User: The target is a DUF2007 domain-containing protein from Bacteroidia. What site is the minibinder working with?

Target sequence: MEKGWKQIFMTGQDFKAQMAKDLLEESGIEALIMNHKDSTFTTFGDIEVYVREENEEKALDIIKNLKSGEN

Starting minibinder, 93 residues: PNKLADPNVRQQTIDLMDRVAAIAKKDPGLQLIHDIVETIIFGLKNAKSADAAEIIVRIFLKLVGKQVEENAGDPNIGEIKDLKDQVSDLVFN

Backbone model:
């Protein structure tokens, strides 16, 4: 991952990654989705959401409702 | 100002979203809508501020609206669209 970006959320479900990105962008925080799914394997995809380092604390606060929903 | 500060408005919003989820649950073609809406309901029930709740409702409208367009041929999509529009009217009108 590029310097200055921090992972704040990881999920195996594409729609949850998109929700996290949309929540952050509605709050003015740029977010990137990194999908590590290997195209040659059927694996559990780790889909990672990154924000700029300076936005990490704010981003974690915004997405805490999604993290609580992993039950 | 923010209508989701009223607990009655928040509960009415959740009730409409529950109806969307119930329709989608019965339709195998709409499993993604069901999964999206169940996650949104959980987030909305646990939102501690009206500002967080409003953002979650905006995400509901965006994602379900996209799914309505992508599933325009599904026989249950019209009712889902109507419920989505009722959420929009309740919260933002």
């Amino acid at each position: 991952m590029e310097k200055g970006w921090k992972q704040i959320f990881m999920t195996g479900q594409d729609f949850k990654a998109q929700m996290a990105k949309d929540l952050l962008e509605e709050s003015g925080i740029e977010a990137l989705i990194m999908n590590h799914k290997d195209s040659t394997f059927t694996t559990f995809g780790d889909i990672e959401v990154y924000v700029r380092e300076e936005n990490e604390e704010k981003a974690l606060d915004i997405i805490k409702n999604l993290k609580s929903g992993e039950n | 100002p923010n209508k989701l500060a009223d607990p009655n408005v928040r509960q009415q919003t959740i009730d409409l979203m529950d109806r969307v989820a119930a329709i989608a649950k019965k339709d195998p073609g709409l499993q993604l809508i069901h999964d999206i809406v169940e996650t949104i309901i959980f987030g909305l029930k646990n939102a501690k501020s009206a500002d967080a709740a409003e953002i979650i409702v905006r995400i509901f409208l965006k994602l379900v609206g996209k799914q309505v367009e992508e599933n325009a041929g599904d026989p249950n999509i019209g009712e889902i669209k109507d419920l989505k529009d009722q959420v929009s009217d309740l919260v933002f009108n």

Advisor: The site is a helical surface. It mixes the target's hydrophobic Phe15, Met19, Leu23 and Leu66 with polar and charged residues, including Gln18, Asp22, Glu26, Ser27 and Asn65. All structures and binding changes here are computed predictions, not laboratory measurements. Each design is made from the incumbent, the best design so far, and compared with it.

User: What does F42L, in the binder's second helix, do?

Advisor: F42L is predicted to weaken binding. Leucine keeps the position hydrophobic but gives up the aromatic ring. Neither the starting binder nor this design is placed reliably on the target, so contacts cannot explain the loss.

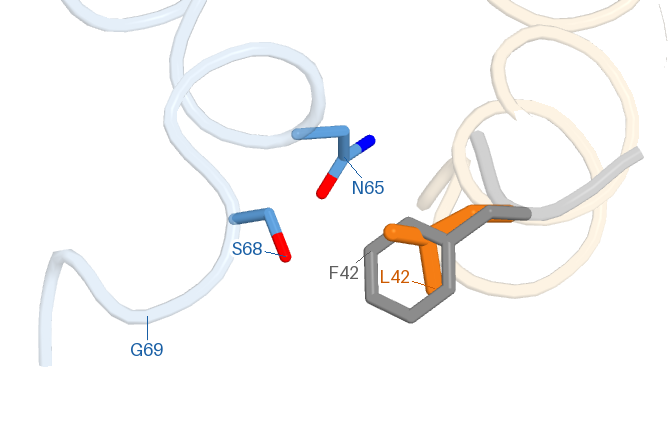
F42L near target Asn65, Ser68 and Gly69, with the old side chain gray, the new one orange and target residues blue. Here and below, any dashes link polar atoms that lie close in one sampled model; the description keeps to bonds found in a majority of the models.

User: And L63I, in the third helix?

Advisor: This design is a poorer predicted binder. Isoleucine branches next to the backbone and generally suits helices less well than leucine. That may matter, though the binding mode is uncertain with either.

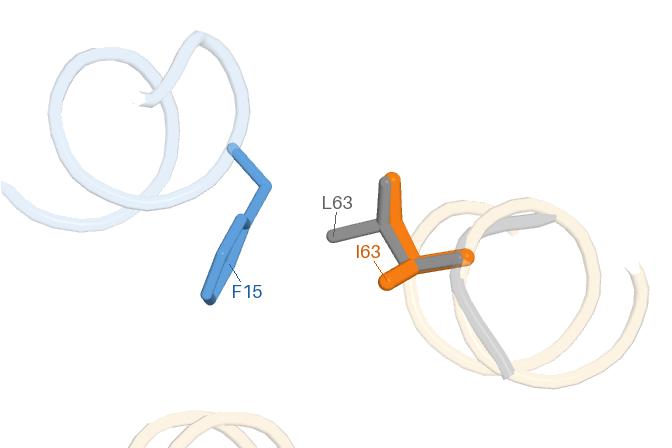
L63I and target Phe15, with the old binder laid onto the new pose.

User: How about I55V, on the same helix?

Advisor: Predicted binding is about the same, so the start remains the incumbent. Trimming one methyl group leaves the binder's placement unresolved.

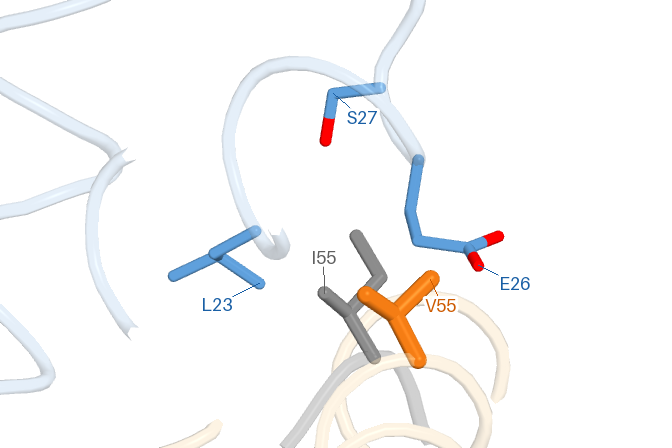
I55V with target Leu23, Glu26 and Ser27.

User: What about that substitution next door, I56V?

Advisor: The I56V design is predicted to bind more weakly. The smaller side chain could leave a packing gap, but there are no trustworthy contacts to support that inference.

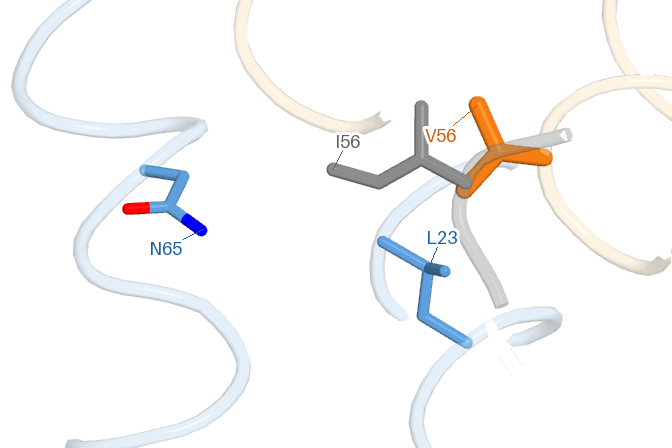
I56V alongside target Leu23 and Asn65.

User: What happens with I59L?

Advisor: It makes a poorer predicted binder. Leucine has the same size as isoleucine with different branching, which suggests that shape matters here, although neither version docks convincingly.

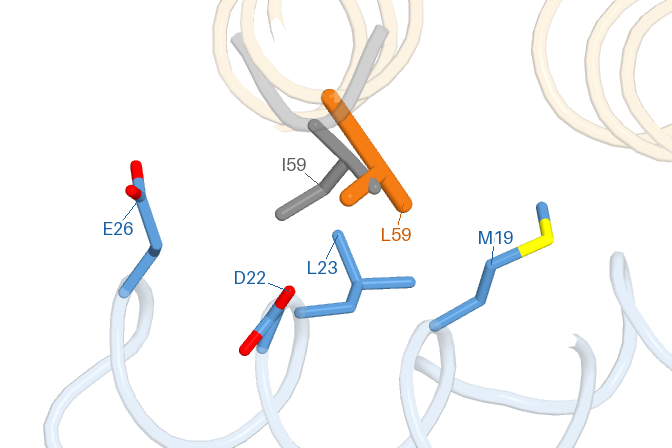
I59L with target Met19, Asp22, Leu23 and Glu26.

User: How does I55Y compare?

Advisor: I55Y is predicted to weaken binding. Since valine is tolerated here, tyrosine's bulk or hydroxyl group may be the problem; the uncertain docking cannot settle it.

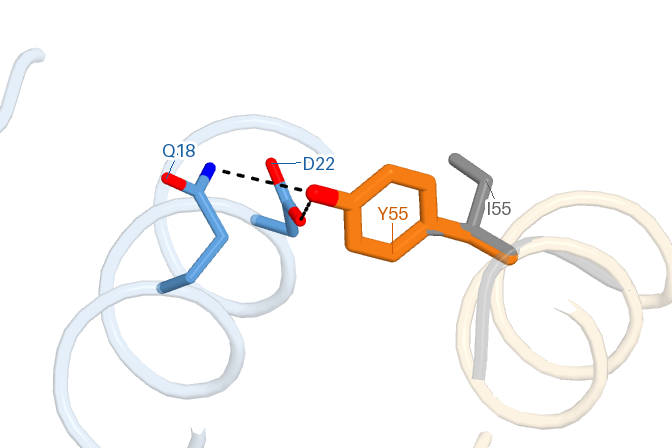
I55Y with target Gln18 and Asp22, the old binder superimposed on the new pose.

User: And K62N, further along the third helix?

Advisor: This design is predicted to bind more weakly. A long, positively charged side chain becomes short and neutral, with no dependable interface to inspect before or after.

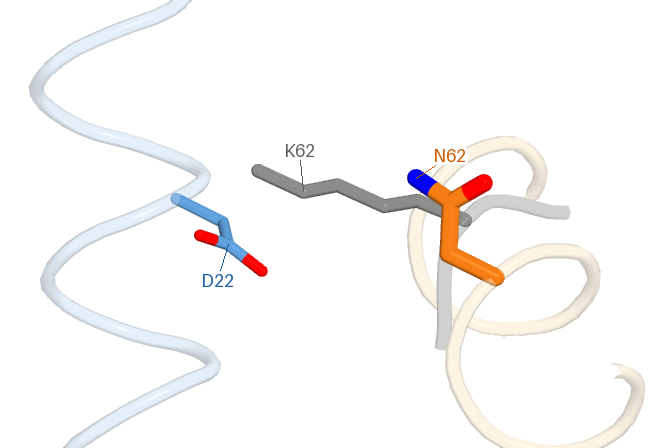
K62N beside target Asp22.

User: What does K62H do there?

Advisor: It also gives a poorer predicted binder, again without a reliable placement. Both replacements are shorter than lysine and largely uncharged, so its reach or charge may be useful.

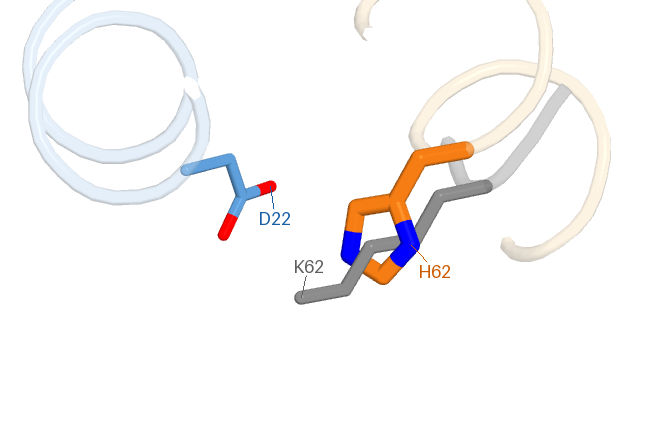
K62H beside target Asp22.

User: Back on the second helix, what about N46L?

Advisor: N46L leaves predicted binding essentially unchanged. Exchanging an amide for a similarly sized hydrocarbon does not define how the binder sits, and the substitution is not kept.

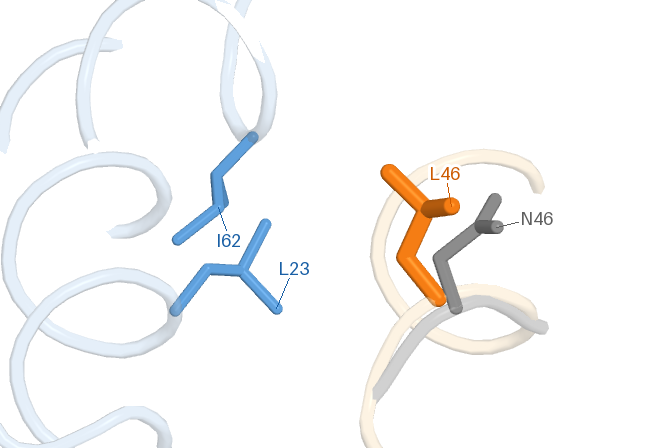
N46L with target Leu23 and Ile62, the old binder overlaid on the new pose.

User: How does F42Y fare?

Advisor: It is predicted to bind about as tightly as the incumbent. Tyrosine retains the ring that leucine lacks, hinting that an aromatic side chain suits binder position 42, though the docking stays doubtful.

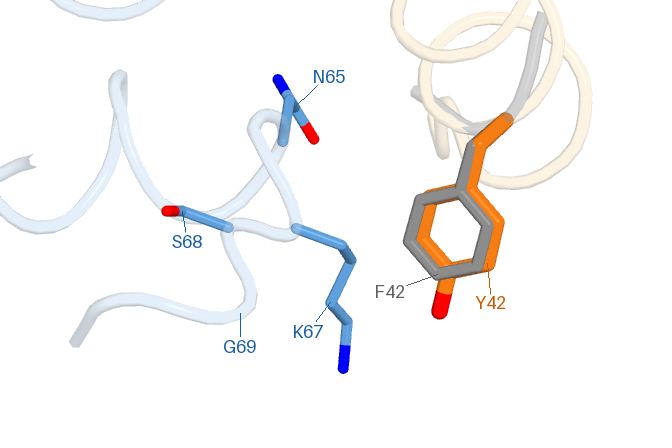
F42Y with target Asn65, Lys67, Ser68 and Gly69.

User: And L32E, earlier in that helix?

Advisor: L32E is predicted to weaken binding. Glutamate is much costlier to bury than leucine, a possible reason that the unsettled poses cannot confirm.

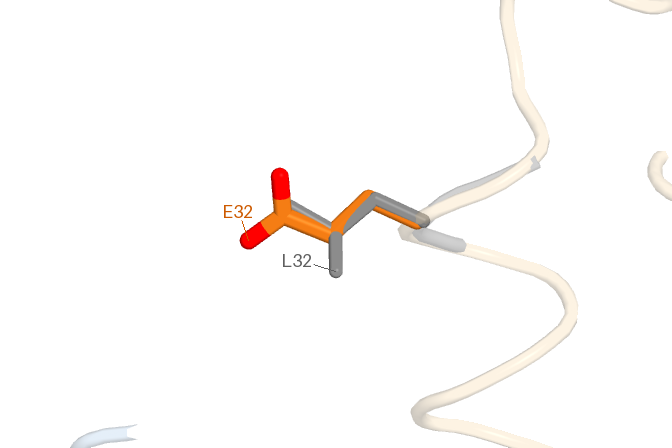
L32E, with the old binder laid onto the new pose and no target residue close enough to draw.

User: What comes of I36M?

Advisor: Predicted binding holds roughly level. Methionine is more flexible but still hydrophobic, and the binder's position remains unclear. The starting sequence is still the incumbent.

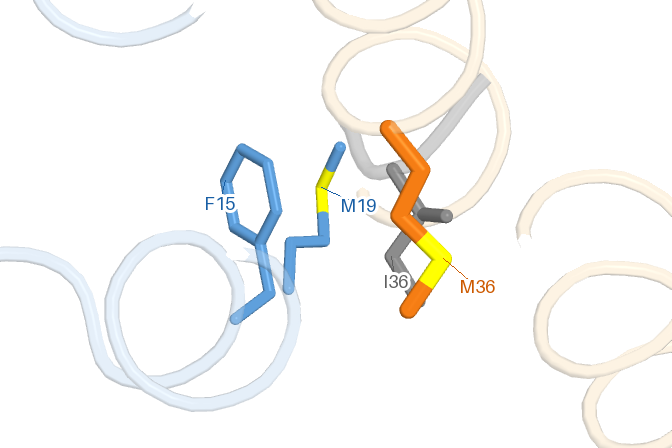
I36M with target Phe15 and Met19.

User: What about G43L, also in the second helix?

Advisor: G43L makes a far better predicted binder, which becomes the incumbent. With glycine there is no reliable docking; now there is a defined interface, where binder Leu43 rests against target Met19, Asn65 and Leu66. Leucine probably covers hydrophobic surface that glycine, lacking a side chain, cannot reach. It also favors helix formation much more than glycine does, so it may steady the binder too.

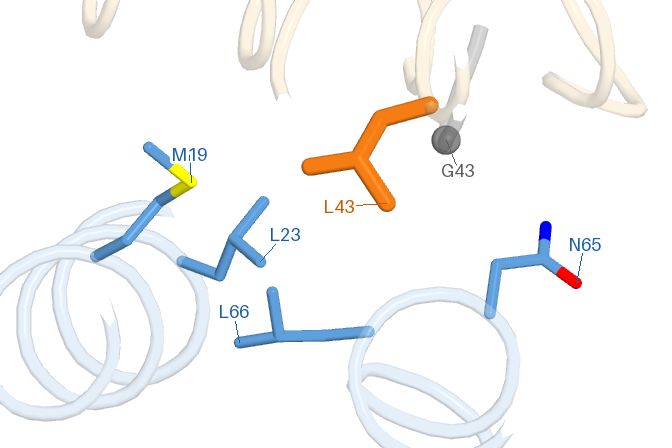
G43L with target Met19, Leu23, Asn65 and Leu66.

User: With Leu43 carried forward, what does N46H do?

Advisor: It makes no appreciable difference to predicted binding and is not kept. Binder Asn46 only grazes target Asn65, whereas histidine lies more fully against it. A closer contact need not bring a net gain.

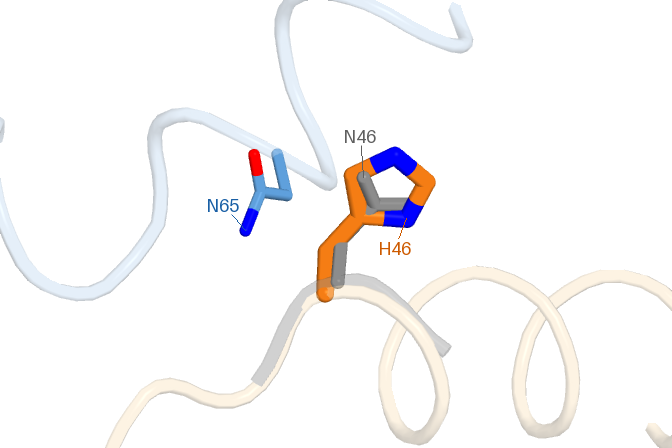
N46H beside target Asn65.

User: And I36F?

Advisor: This design is predicted to bind far more weakly. The incumbent's Ile36 sits against target Phe15, but with phenylalanine the binder loses its well-defined placement. The rigid ring is probably too bulky for that space. Flexible methionine is neutral here, although that comparison involves a binder with no settled pose to lose.

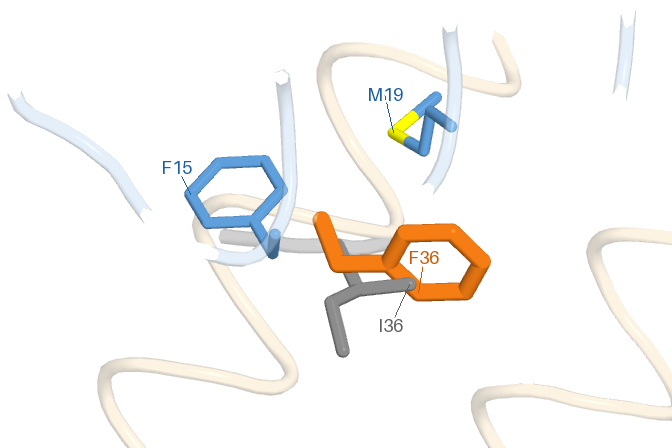
I36F with target Phe15 and Met19.

User: How does L63M turn out?

Advisor: L63M is predicted to strengthen binding and joins Leu43 in the incumbent. Binder Leu63 only brushes target Gln18, Met19 and Asp22, while Met63 nestles against target Phe15 and Met19. The longer, unbranched chain seems to reach this hydrophobic patch more easily, which also fits the poorer result with short, branched isoleucine.

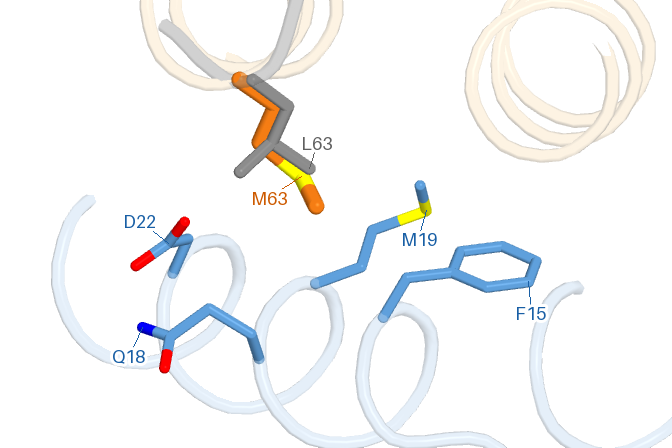
L63M with target Phe15, Gln18, Met19 and Asp22.

User: What is the effect of I59V?

Advisor: The design is predicted to bind more tightly and takes over as incumbent. Valine touches target Asp22 and Leu23, just as isoleucine does, so the contact changes lie elsewhere. Binder Asn46 gains a backbone hydrogen bond with target Asn65, and binder Ile55 shifts from target Glu26 to Leu23 and Ser27. A smaller side chain may let the helices settle into a better fit, which leucine, being no smaller than isoleucine, would not allow.

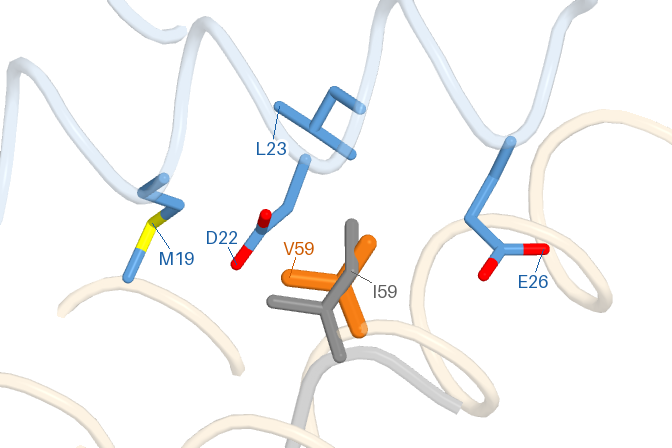
I59V with target Met19, Asp22, Leu23 and Glu26.

User: And I36K?

Advisor: I36K gives a far poorer predicted binder, so Ile36 stays. Lysine keeps the contact with target Phe15 and adds one with Met19, but it brings a charge to that hydrophobic patch, which is probably costly. The third helix changes too: binder Met63 loses its packing against target Gln18 and Met19, binder Lys62 loses its packing against Asp22, and binder Ile55 regains Glu26.

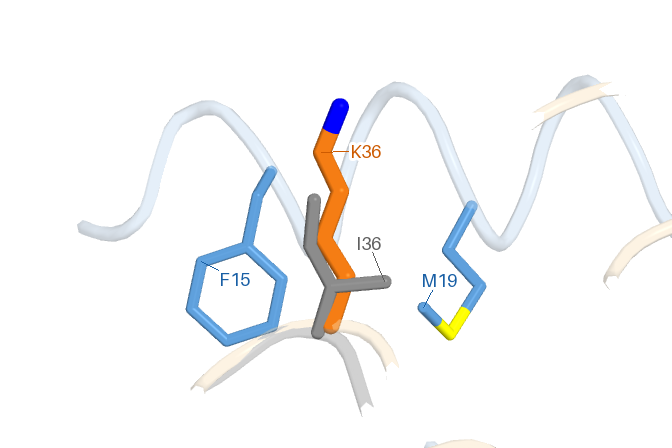
I36K with target Phe15 and Met19.

User: Which design is best overall?

Advisor: The one combining G43L, L63M and I59V. It is a far better predicted binder than the start, with a confidently modelled interface.

Its sequence: PNKLADPNVRQQTIDLMDRVAAIAKKDPGLQLIHDIVETIIFLLKNAKSADAAEIIVRVFLKMVGKQVEENAGDPNIGEIKDLKDQVSDLVFN

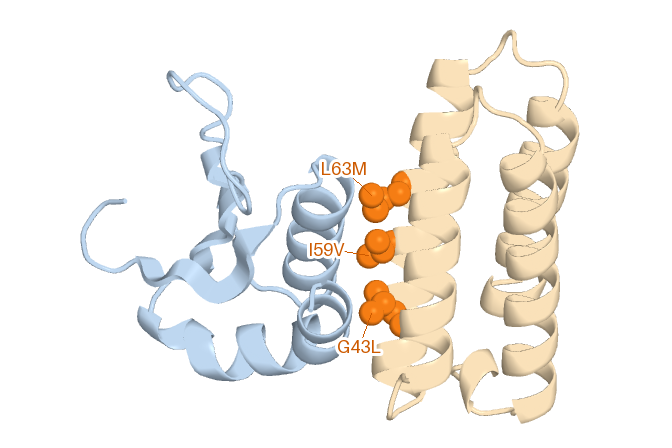
The whole final complex, with the target pale blue, the binder pale orange and side chains that differ from the start as orange spheres.

User: So what does this target want from a binder?

Advisor: The predictions favor two helices presenting well-sized hydrophobic side chains. The largest gain comes from leucine at binder position 43, which ends up against target Asn65 and Leu66. Flexible methionine suits position 63, meeting target Gln18 and Met19 in the final model, and compact valine suits position 59, over Asp22 and Leu23.

Around them, binder Leu32, Asp35 and Ile36 surround target Phe15, while binder Thr39 and Ile40 cover Met19. An aromatic residue appears to suit position 42, by target Asn65, and a modest aliphatic one position 55, by Leu23 and Ser27. Among the polar residues, binder Lys62 forms a salt bridge with target Asp22, binder Arg58 lies against Glu26, and binder Asn46 has the backbone hydrogen bond with Asn65. Positions 35, 39, 40 and 58 are never varied, so their preferences are unknown.

The predictions argue most strongly against glycine at binder position 43 and a bulky ring or positive charge at 36. They also disfavor glutamate at 32, leucine at 42 or 59, tyrosine at 55, valine at 56, isoleucine at 63, and asparagine or histidine at 62, though those comparisons all come from binders whose placement is uncertain.